Engineer: An arginine on a helix, held by polar groups and an aromatic ring, marks this site on the Streptococcus DUF3781 domain-containing protein.

The target is: MKEILLASLDKFHTTDLGKVRLQKNLLLREENPVLWAKGFIQRSETKISHKEKNFYVSDNYIVLAINTSSYTIITGHKE

The starting antibody Fv is: VH: QVQLVQSGAEVKKPGASVKVSCKAFGYTFTNLVMHWVRQAPGQGLEWVGWIILDTGKTNYAQKFQGRVTMTRDTSISTAYMELSRLRSDDTAVYYCARYHFEELDGVIWGQGTMVTVSS VL: DIQMTQSPSSVSASVGDRVTIACRASESISNDLNWYQQRPGKAPQLLIYAASNLASGVPSRFSGSGSGTDFTLTINSLQPEDFATYYCQQLKSLSPTFGGGTKLEIK

Modelled complex:
């Protein structure tokens, strides 16, 4: 599962509105939320699950949702 | 089932304002964006603006900047679009369309509200 | 703003035909593109999201393709209910603009 996401890192993107939402929900200071998300996926402690149309990448504190067919980073939130 | 029900048709004179409502049934305002889209008779779809329903943040198309205001009342699950200083070329059907941040296929349209501007 | 150009503006076709409708963006929008179907007198309905994914309940004779600036909607084996106007919309920018539409008429 994680190997599929790691092999597709260059396909990940989000919309301009998606960037605004990610920054707000995750309280990001980084200029580029997509680069942050790629780093989050690559962390050894993150776990991947697949549910309906989305991959969910999580650790104990954060959940990131990614559309499985479009590689769109769609939302994130803190637990 | 999610449904958007818009207010009834309006007839206005040039220079007046109109406020169209869009009431949501079957869900809360979390993770949603309400778009407003208009369609003049025989013409295509034209994006007017959006409002993020949980924060109230808005963005408007440049041609409507200064004439349109989008608001919402979360207590009654209703979004509003007000267009001021009406002119005859504002005659159109005005749609609300709900988009979902997490569900990319979660686009639902209201039935449309006809606004006619004539002297 | 990102300009979306649809072609053709109208097309005449017969039941059973294959029709292809094009949508071009003035700058790259990745795959952040929706297609809508609007039947006469009705509100638009989502047909395809993220360039190539069918919305729930949409028949498999519809397909979408493309990424970047050039996108197509294909309808295989047209049915009577497919005679409608089709719109693309980019969702990449904060101002998600529509194409001008393509009216599909019965021949």
């Amino acid at each position: 599962m994680k190997e599929i996401l790691l092999a597709s890192l260059d396909k990940f993107h989000t919309t301009d509105l998606g960037k605004v939402r990610l920054q707000k929900n995750l309280l990001l200071r980084e200029e580029n939320p997509v680069l942050w998300a790629k780093g989050f996926i690559q962390r050894s402690e993150t776990k991947i699950s697949h549910k309906e149309k989305n991959f969910y990448v999580s650790d104990n504190y954060i959940v990131l949702a990614i559309n499985t067919s479009s590689y769109t980073i769609i939302t994130g939130h803190k637990e | 089932q999610v449904q958007l029900v818009q207010s009834g048709a309006e007839v206005k004179k040039p220079g007046a304002s109109v406020k169209v409502s869009c009431k949501a049934f079957g869900y809360t305002f979390t993770n949603l964006v309400m778009h407003w889209v208009r369609q003049a008779p025989g013409q295509g779809l034209e994006w007017v603006g959006w409002i993020i329903l949980d924060t109230g943040k808005t963005n408007y198309a440049q041609k409507f900047q200064g004439r349109v205001t989008m608001t919402r009342d979360t207590s009654i699950s209703t979004a509003y679009m007000e267009l001021s200083r009406l002119r005859s070329d504002d005659t159109a059907v005005y749609y609300c369309a709900r988009y979902h941040f997490e569900e990319l296929d979660g686009v639902i349209w209201g039935q449309g509200t006809m606004v006619t501007v004539s002297s | 703003d990102i300009q979306m150009t649809q072609s053709p503006s109208s097309v005449s076709a017969s039941v059973g035909d294959r029709v292809t409708i094009a949508c071009r963006a003035s700058e790259s929008i990745s795959n952040d593109l929706n297609w809508y179907q609007q039947r006469p007198g009705k509100a638009p309905q989502l047909l395809i999201y993220a360039a190539s994914n069918l919305a729930s309940g949409v028949p498999s004779r519809f397909s979408g393709s493309g990424s970047g600036t050039d996108f197509t909607l294909t309808i295989n084996s047209l049915q009577p209910e497919d005679f409608a106007t089709y719109y693309c919309q980019q969702l990449k920018s904060l101002s998600p603009t529509f194409g001008g539409g393509t009216k599909l008429e019965i021949k």

Analyst: That is target R21, met by VH N31, D54 and F101. Numbering runs sequentially along each chain, not by an antibody scheme. All structures and outcomes are computed rather than measured, with each effect drawn from comparing predicted interfaces.

Engineer: Does VH T55V + VH D105S improve binding, or is it a liability?

Analyst: It's a large predicted liability, leaving no reliable pose. VH T55 only grazes target K24, but VH D105 forms a salt bridge with target K53. Serine lacks that charge, a plausible cause, though neither change is isolated.

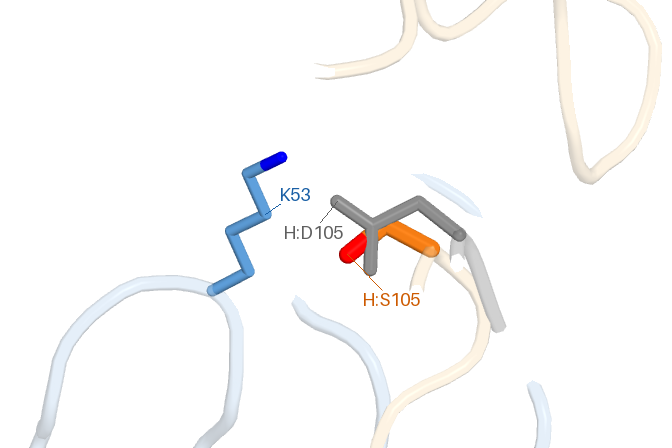
VH D105S beside target K53, with the old side chain gray, the new one orange and target residues blue. Throughout, dashed lines are the polar contacts of just the one model drawn; the text goes by what most predictions agree on, which may be fewer bonds.

Engineer: How does VH E102R + VH D105N + VL S30N look for binding?

Analyst: Poor; predicted binding deteriorates sharply, and the pose is uncertain. Originally, VH E102 hydrogen-bonds to target Y56, VH D105 pairs with target K53, and VL S30 rests on target H13. Removing both acids and adding arginine near a lysine may be unfavorable.

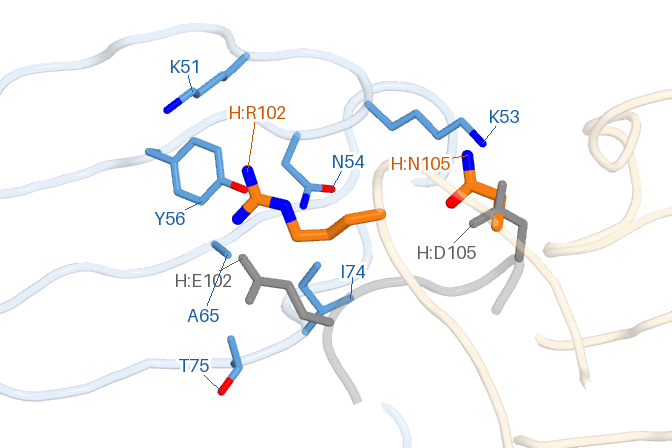
VH E102R + VH D105N, overlaid on the earlier pose, near target K53, Y56 and I74.

Engineer: Could VH I52N + VH F101R give a tighter hold?

Analyst: No, a far looser one is predicted, without a dependable pose. VH F101 lies against target L17 and R21, which VH I52 brushes. Both replacements are polar, and the new arginine may repel target R21.

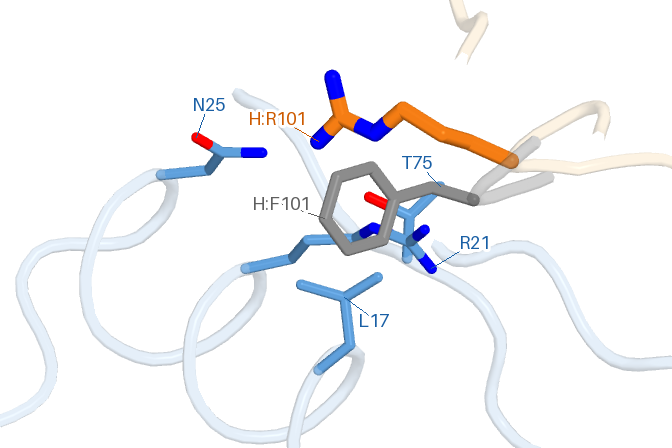
VH F101R with target L17, R21, N25 and T75.

Engineer: Predict the consequence of VH F101V + VL N53H + VL K92H for engagement.

Analyst: Weaker engagement is expected. Valine reaches target R21 but loses L17, and the bonds from VH N31 and D54 to that arginine disappear. VL H53 touches target S69 without the former hydrogen bond. VL H92 keeps the backbone bond to target D16 but loses the salt bridge. Any of these could contribute.

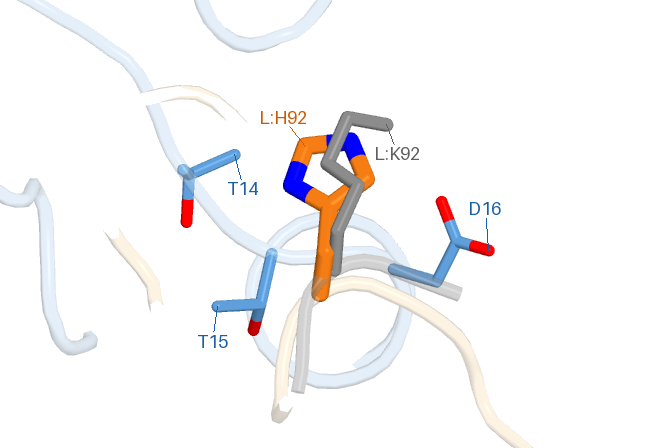
VL K92H with target T14, T15 and D16.

Engineer: Before I order VL Y49K + VL L91F, does it hurt binding?

Analyst: Yes, modelled binding suffers badly. Framework residue VL Y49 skims target K53 and N67, while VL L91 skims target T15. Charge repulsion or crowding is possible, but no trustworthy pose shows which.

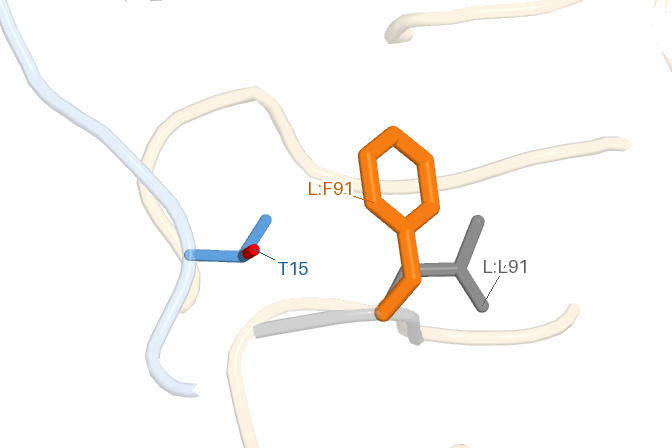
VL L91F, overlaid on the earlier pose, beside target T15.

Engineer: Is VH F101W + VH E102D an improvement or a liability?

Analyst: A severe predicted liability, with no settled pose. Tryptophan enlarges the ring against target L17 and R21, while aspartate shortens the acid reaching target Y56. Together they may disturb how CDR-H3 fits.

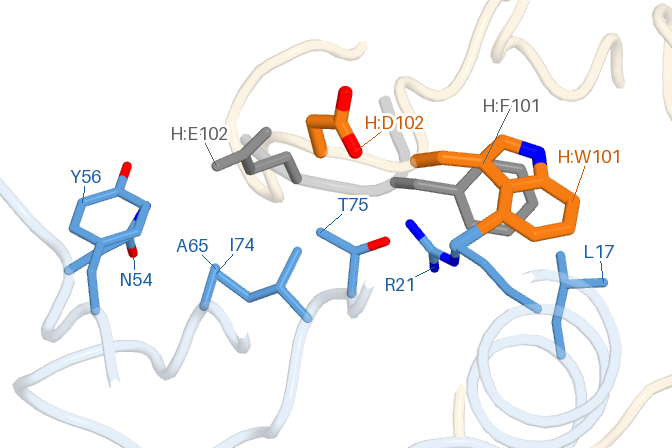
VH F101W + VH E102D among target L17, R21, Y56 and I74.

Engineer: How does VL D32H look?

Analyst: Unremarkable, with predicted binding about unchanged. Histidine keeps the hydrogen bond to target H13 and extends packing from target T15 to H13 and T14. However, VL N31 loses its bond to target H13, and VH D105 its packing against target K53, perhaps cancelling the gain.

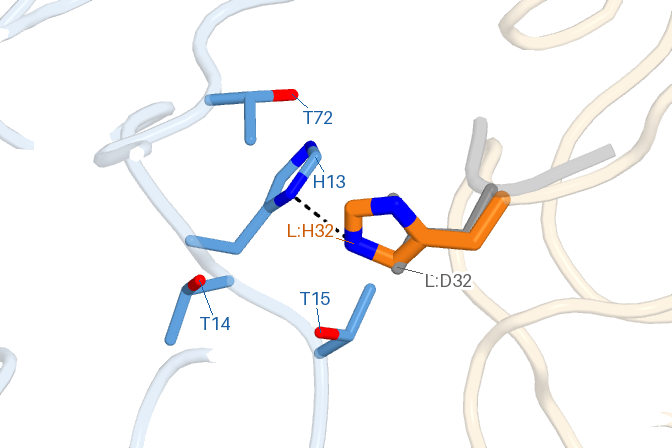
VL D32H with target H13, T14, T15 and T72.

Engineer: Could VH F101Y + VL N53Y tighten the hold?

Analyst: No, the modelled hold is looser. VH Y101 still covers target L17 and R21. VL Y53 leans on target S69, with the hydrogen bond now going to its backbone. These similar contacts don't readily explain the decline.

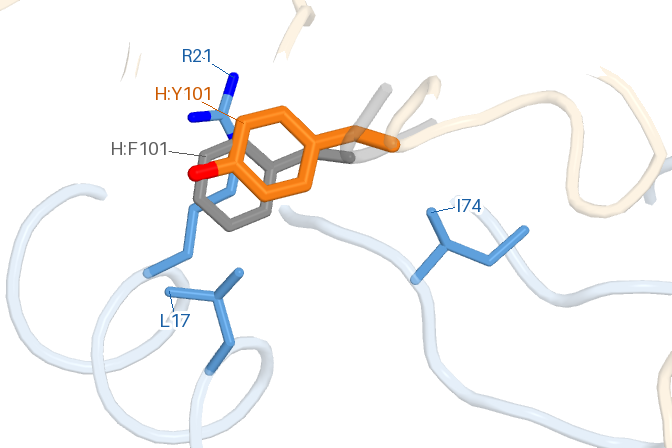
VH F101Y with target L17, R21 and I74.

Engineer: What do you predict for VH E102D alone?

Analyst: Probably weaker engagement, by the prediction. The shorter acid still touches target T75 but loses the Y56 hydrogen bond and I74 packing, suggesting insufficient reach in this setting. The drop is milder than with VH F101W alongside, so tryptophan appears to add harm.

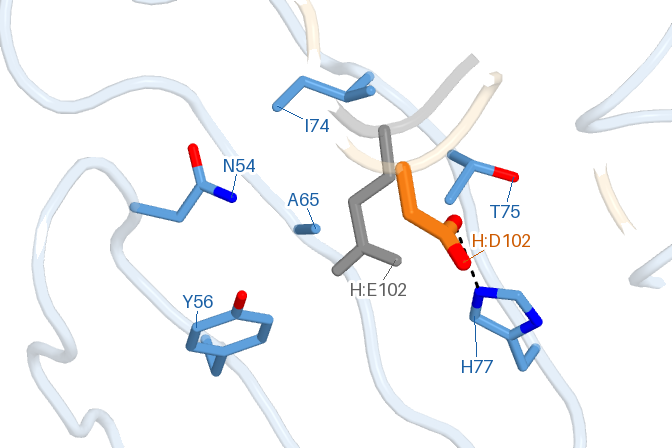
VH E102D with target Y56, I74, T75 and H77.

Engineer: Before VH I52M goes on the order sheet, does it hurt?

Analyst: No, it's predicted to be essentially neutral. Methionine turns a glancing touch on target L17 and R21 into packing, while VH E102 loses its packing against target I74, possibly an even trade. The starting design remains the current lead.

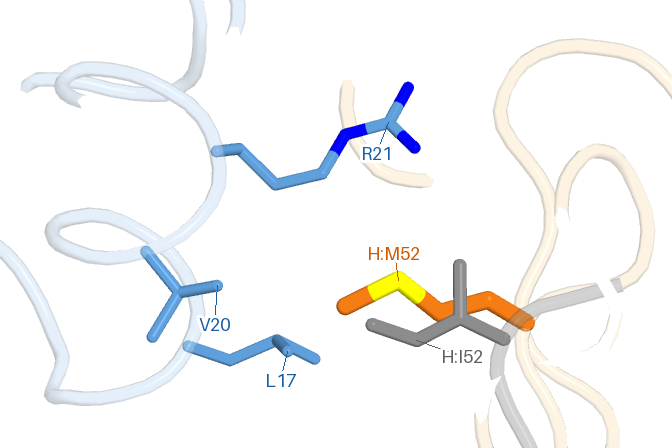
VH I52M with target L17, V20 and R21.

Engineer: Does VL D32H + VL S56D + VL S93R improve binding, or is it a liability?

Analyst: It improves predicted binding and becomes the current lead. Where the serines made little contact, VL D56 forms a salt bridge with target K53, and VL R93 with target D16. VL K92 gives up its own bridge there and bonds to the target T14 backbone. VL H32 spreads over target H13, T14, T15 and T72, while VL N31 again loses its bond to target H13. Since histidine alone is neutral, the new charges probably matter.

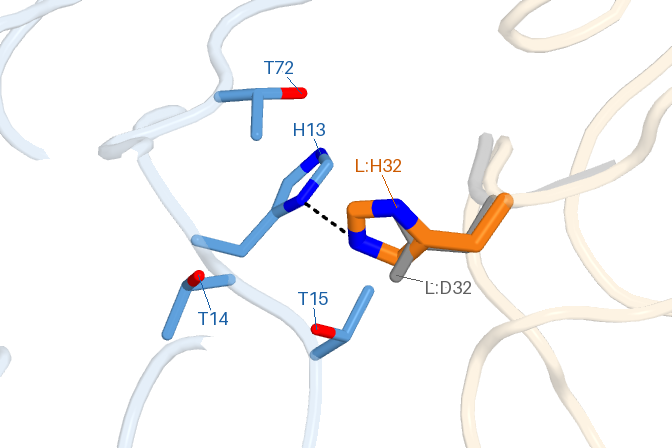
VL D32H beside target H13, T14, T15 and T72.

Engineer: How does VH E102L + VL N53K look on that lead?

Analyst: Poor; computed binding deteriorates greatly. Leucine preserves this lead's backbone bond to target N54 and packing on I74 and T75, but removes a negative charge. Lysine touches target S69 without the hydrogen bond, and VL S30 leaves target H13. A more positive surface may suit the target K53 region badly.

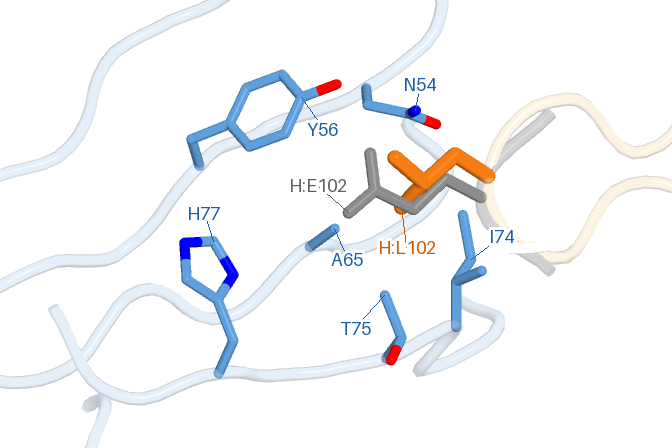
VH E102L with target N54, Y56, I74 and T75.

Engineer: Could VH L32D + VH E102D give a tighter hold?

Analyst: Yes, a tighter predicted hold, and both changes join the current lead. VH D102 trades target N54 and I74 for packing and a hydrogen bond with H77, while VH L104 picks up target I74. VL K92 comes close to the like-charged target K19. VH position 32 has no steady contact before or after. Because VH E102D alone hurts the starting design, its effect may depend on VH D32 or the VL changes.

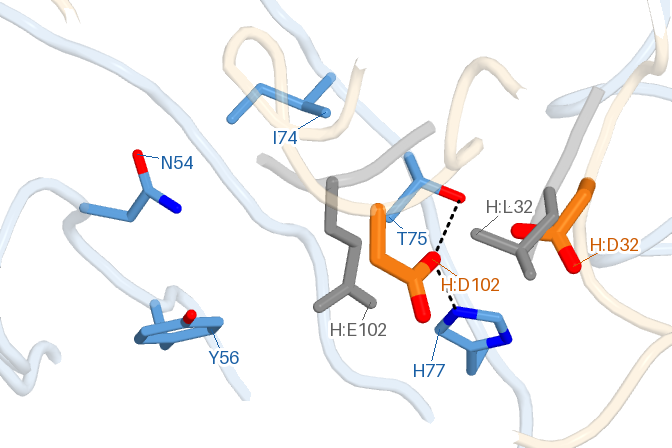
VH L32D + VH E102D with target N54, I74, T75 and H77.

Engineer: Predict the consequence of VH V33I.

Analyst: Stronger engagement is expected, making this the current lead. Valine only grazes target L17; isoleucine, one carbon larger, settles against both L17 and R21, probably filling a gap. The backbones of VH N31 and F101 now bond to target R21, and that of VH D102 to target N54. The gain comes despite losing the earlier VH N31 bond and VH D54 salt bridge to target R21, plus VH T55 packing on target K24.

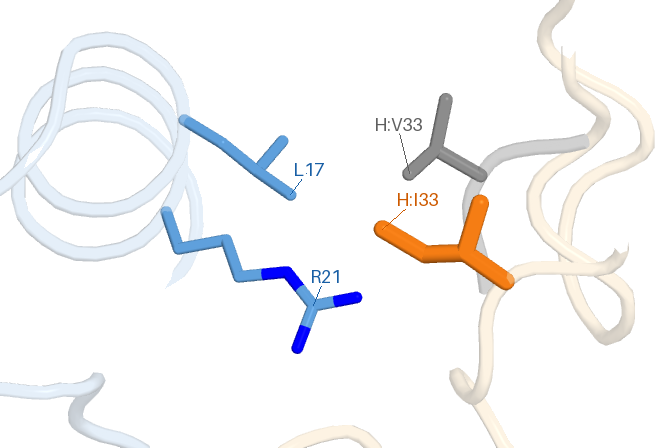
VH V33I with target L17 and R21.

Engineer: Before I order VH I33V + VL R93S, does it hurt binding?

Analyst: Yes, predicted binding suffers, so neither change is kept. Valine gives up the packing on target L17 and R21, and serine the salt bridge to target D16. The earlier bonds to target R21 replace the backbone ones, and VH D102 loses a hydrogen bond to target Y56. The two reversions' shares can't be separated.

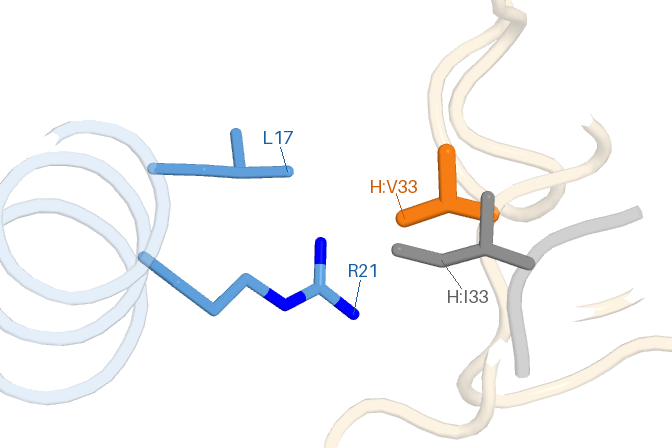
VH I33V with target L17 and R21.

Engineer: Which design is best overall?

Analyst: The one carrying VH L32D + VH V33I + VH E102D + VL D32H + VL S56D + VL S93R. It has a confidently modelled interface and is predicted to bind far better than the start.

Its sequence is: VH: QVQLVQSGAEVKKPGASVKVSCKAFGYTFTNDIMHWVRQAPGQGLEWVGWIILDTGKTNYAQKFQGRVTMTRDTSISTAYMELSRLRSDDTAVYYCARYHFDELDGVIWGQGTMVTVSS VL: DIQMTQSPSSVSASVGDRVTIACRASESISNHLNWYQQRPGKAPQLLIYAASNLADGVPSRFSGSGSGTDFTLTINSLQPEDFATYYCQQLKRLSPTFGGGTKLEIK

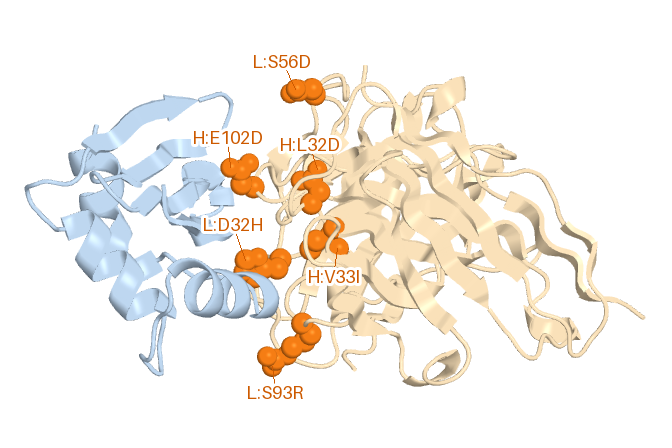
The whole final complex, with the target pale blue, the binder pale orange and side chains that differ from the start as orange spheres.

Engineer: What does this target want from a binder?

Analyst: The predictions favor nonpolar packing flanked by complementary charges. Isoleucine at VH 33, against target L17 and R21, is the only gain isolated to one change. Leucines at VH 104 and VL 94 cover target I74 and L17, respectively. Acids at VH 105 and VL 56 meet target K53, while basic residues at VL 92 and 93 meet target D16. Hydrogen bonds link VL H32 to target H13, VL N53 to target S69, and VH D102 to target Y56, though that acid's preferred length depends on context.

They also favor keeping VH F101 and VL N53, and avoiding loss of negative charge at VH 102 and 105. Every design that departs from this fares worse, but each carries several changes, so these cautions remain inferences.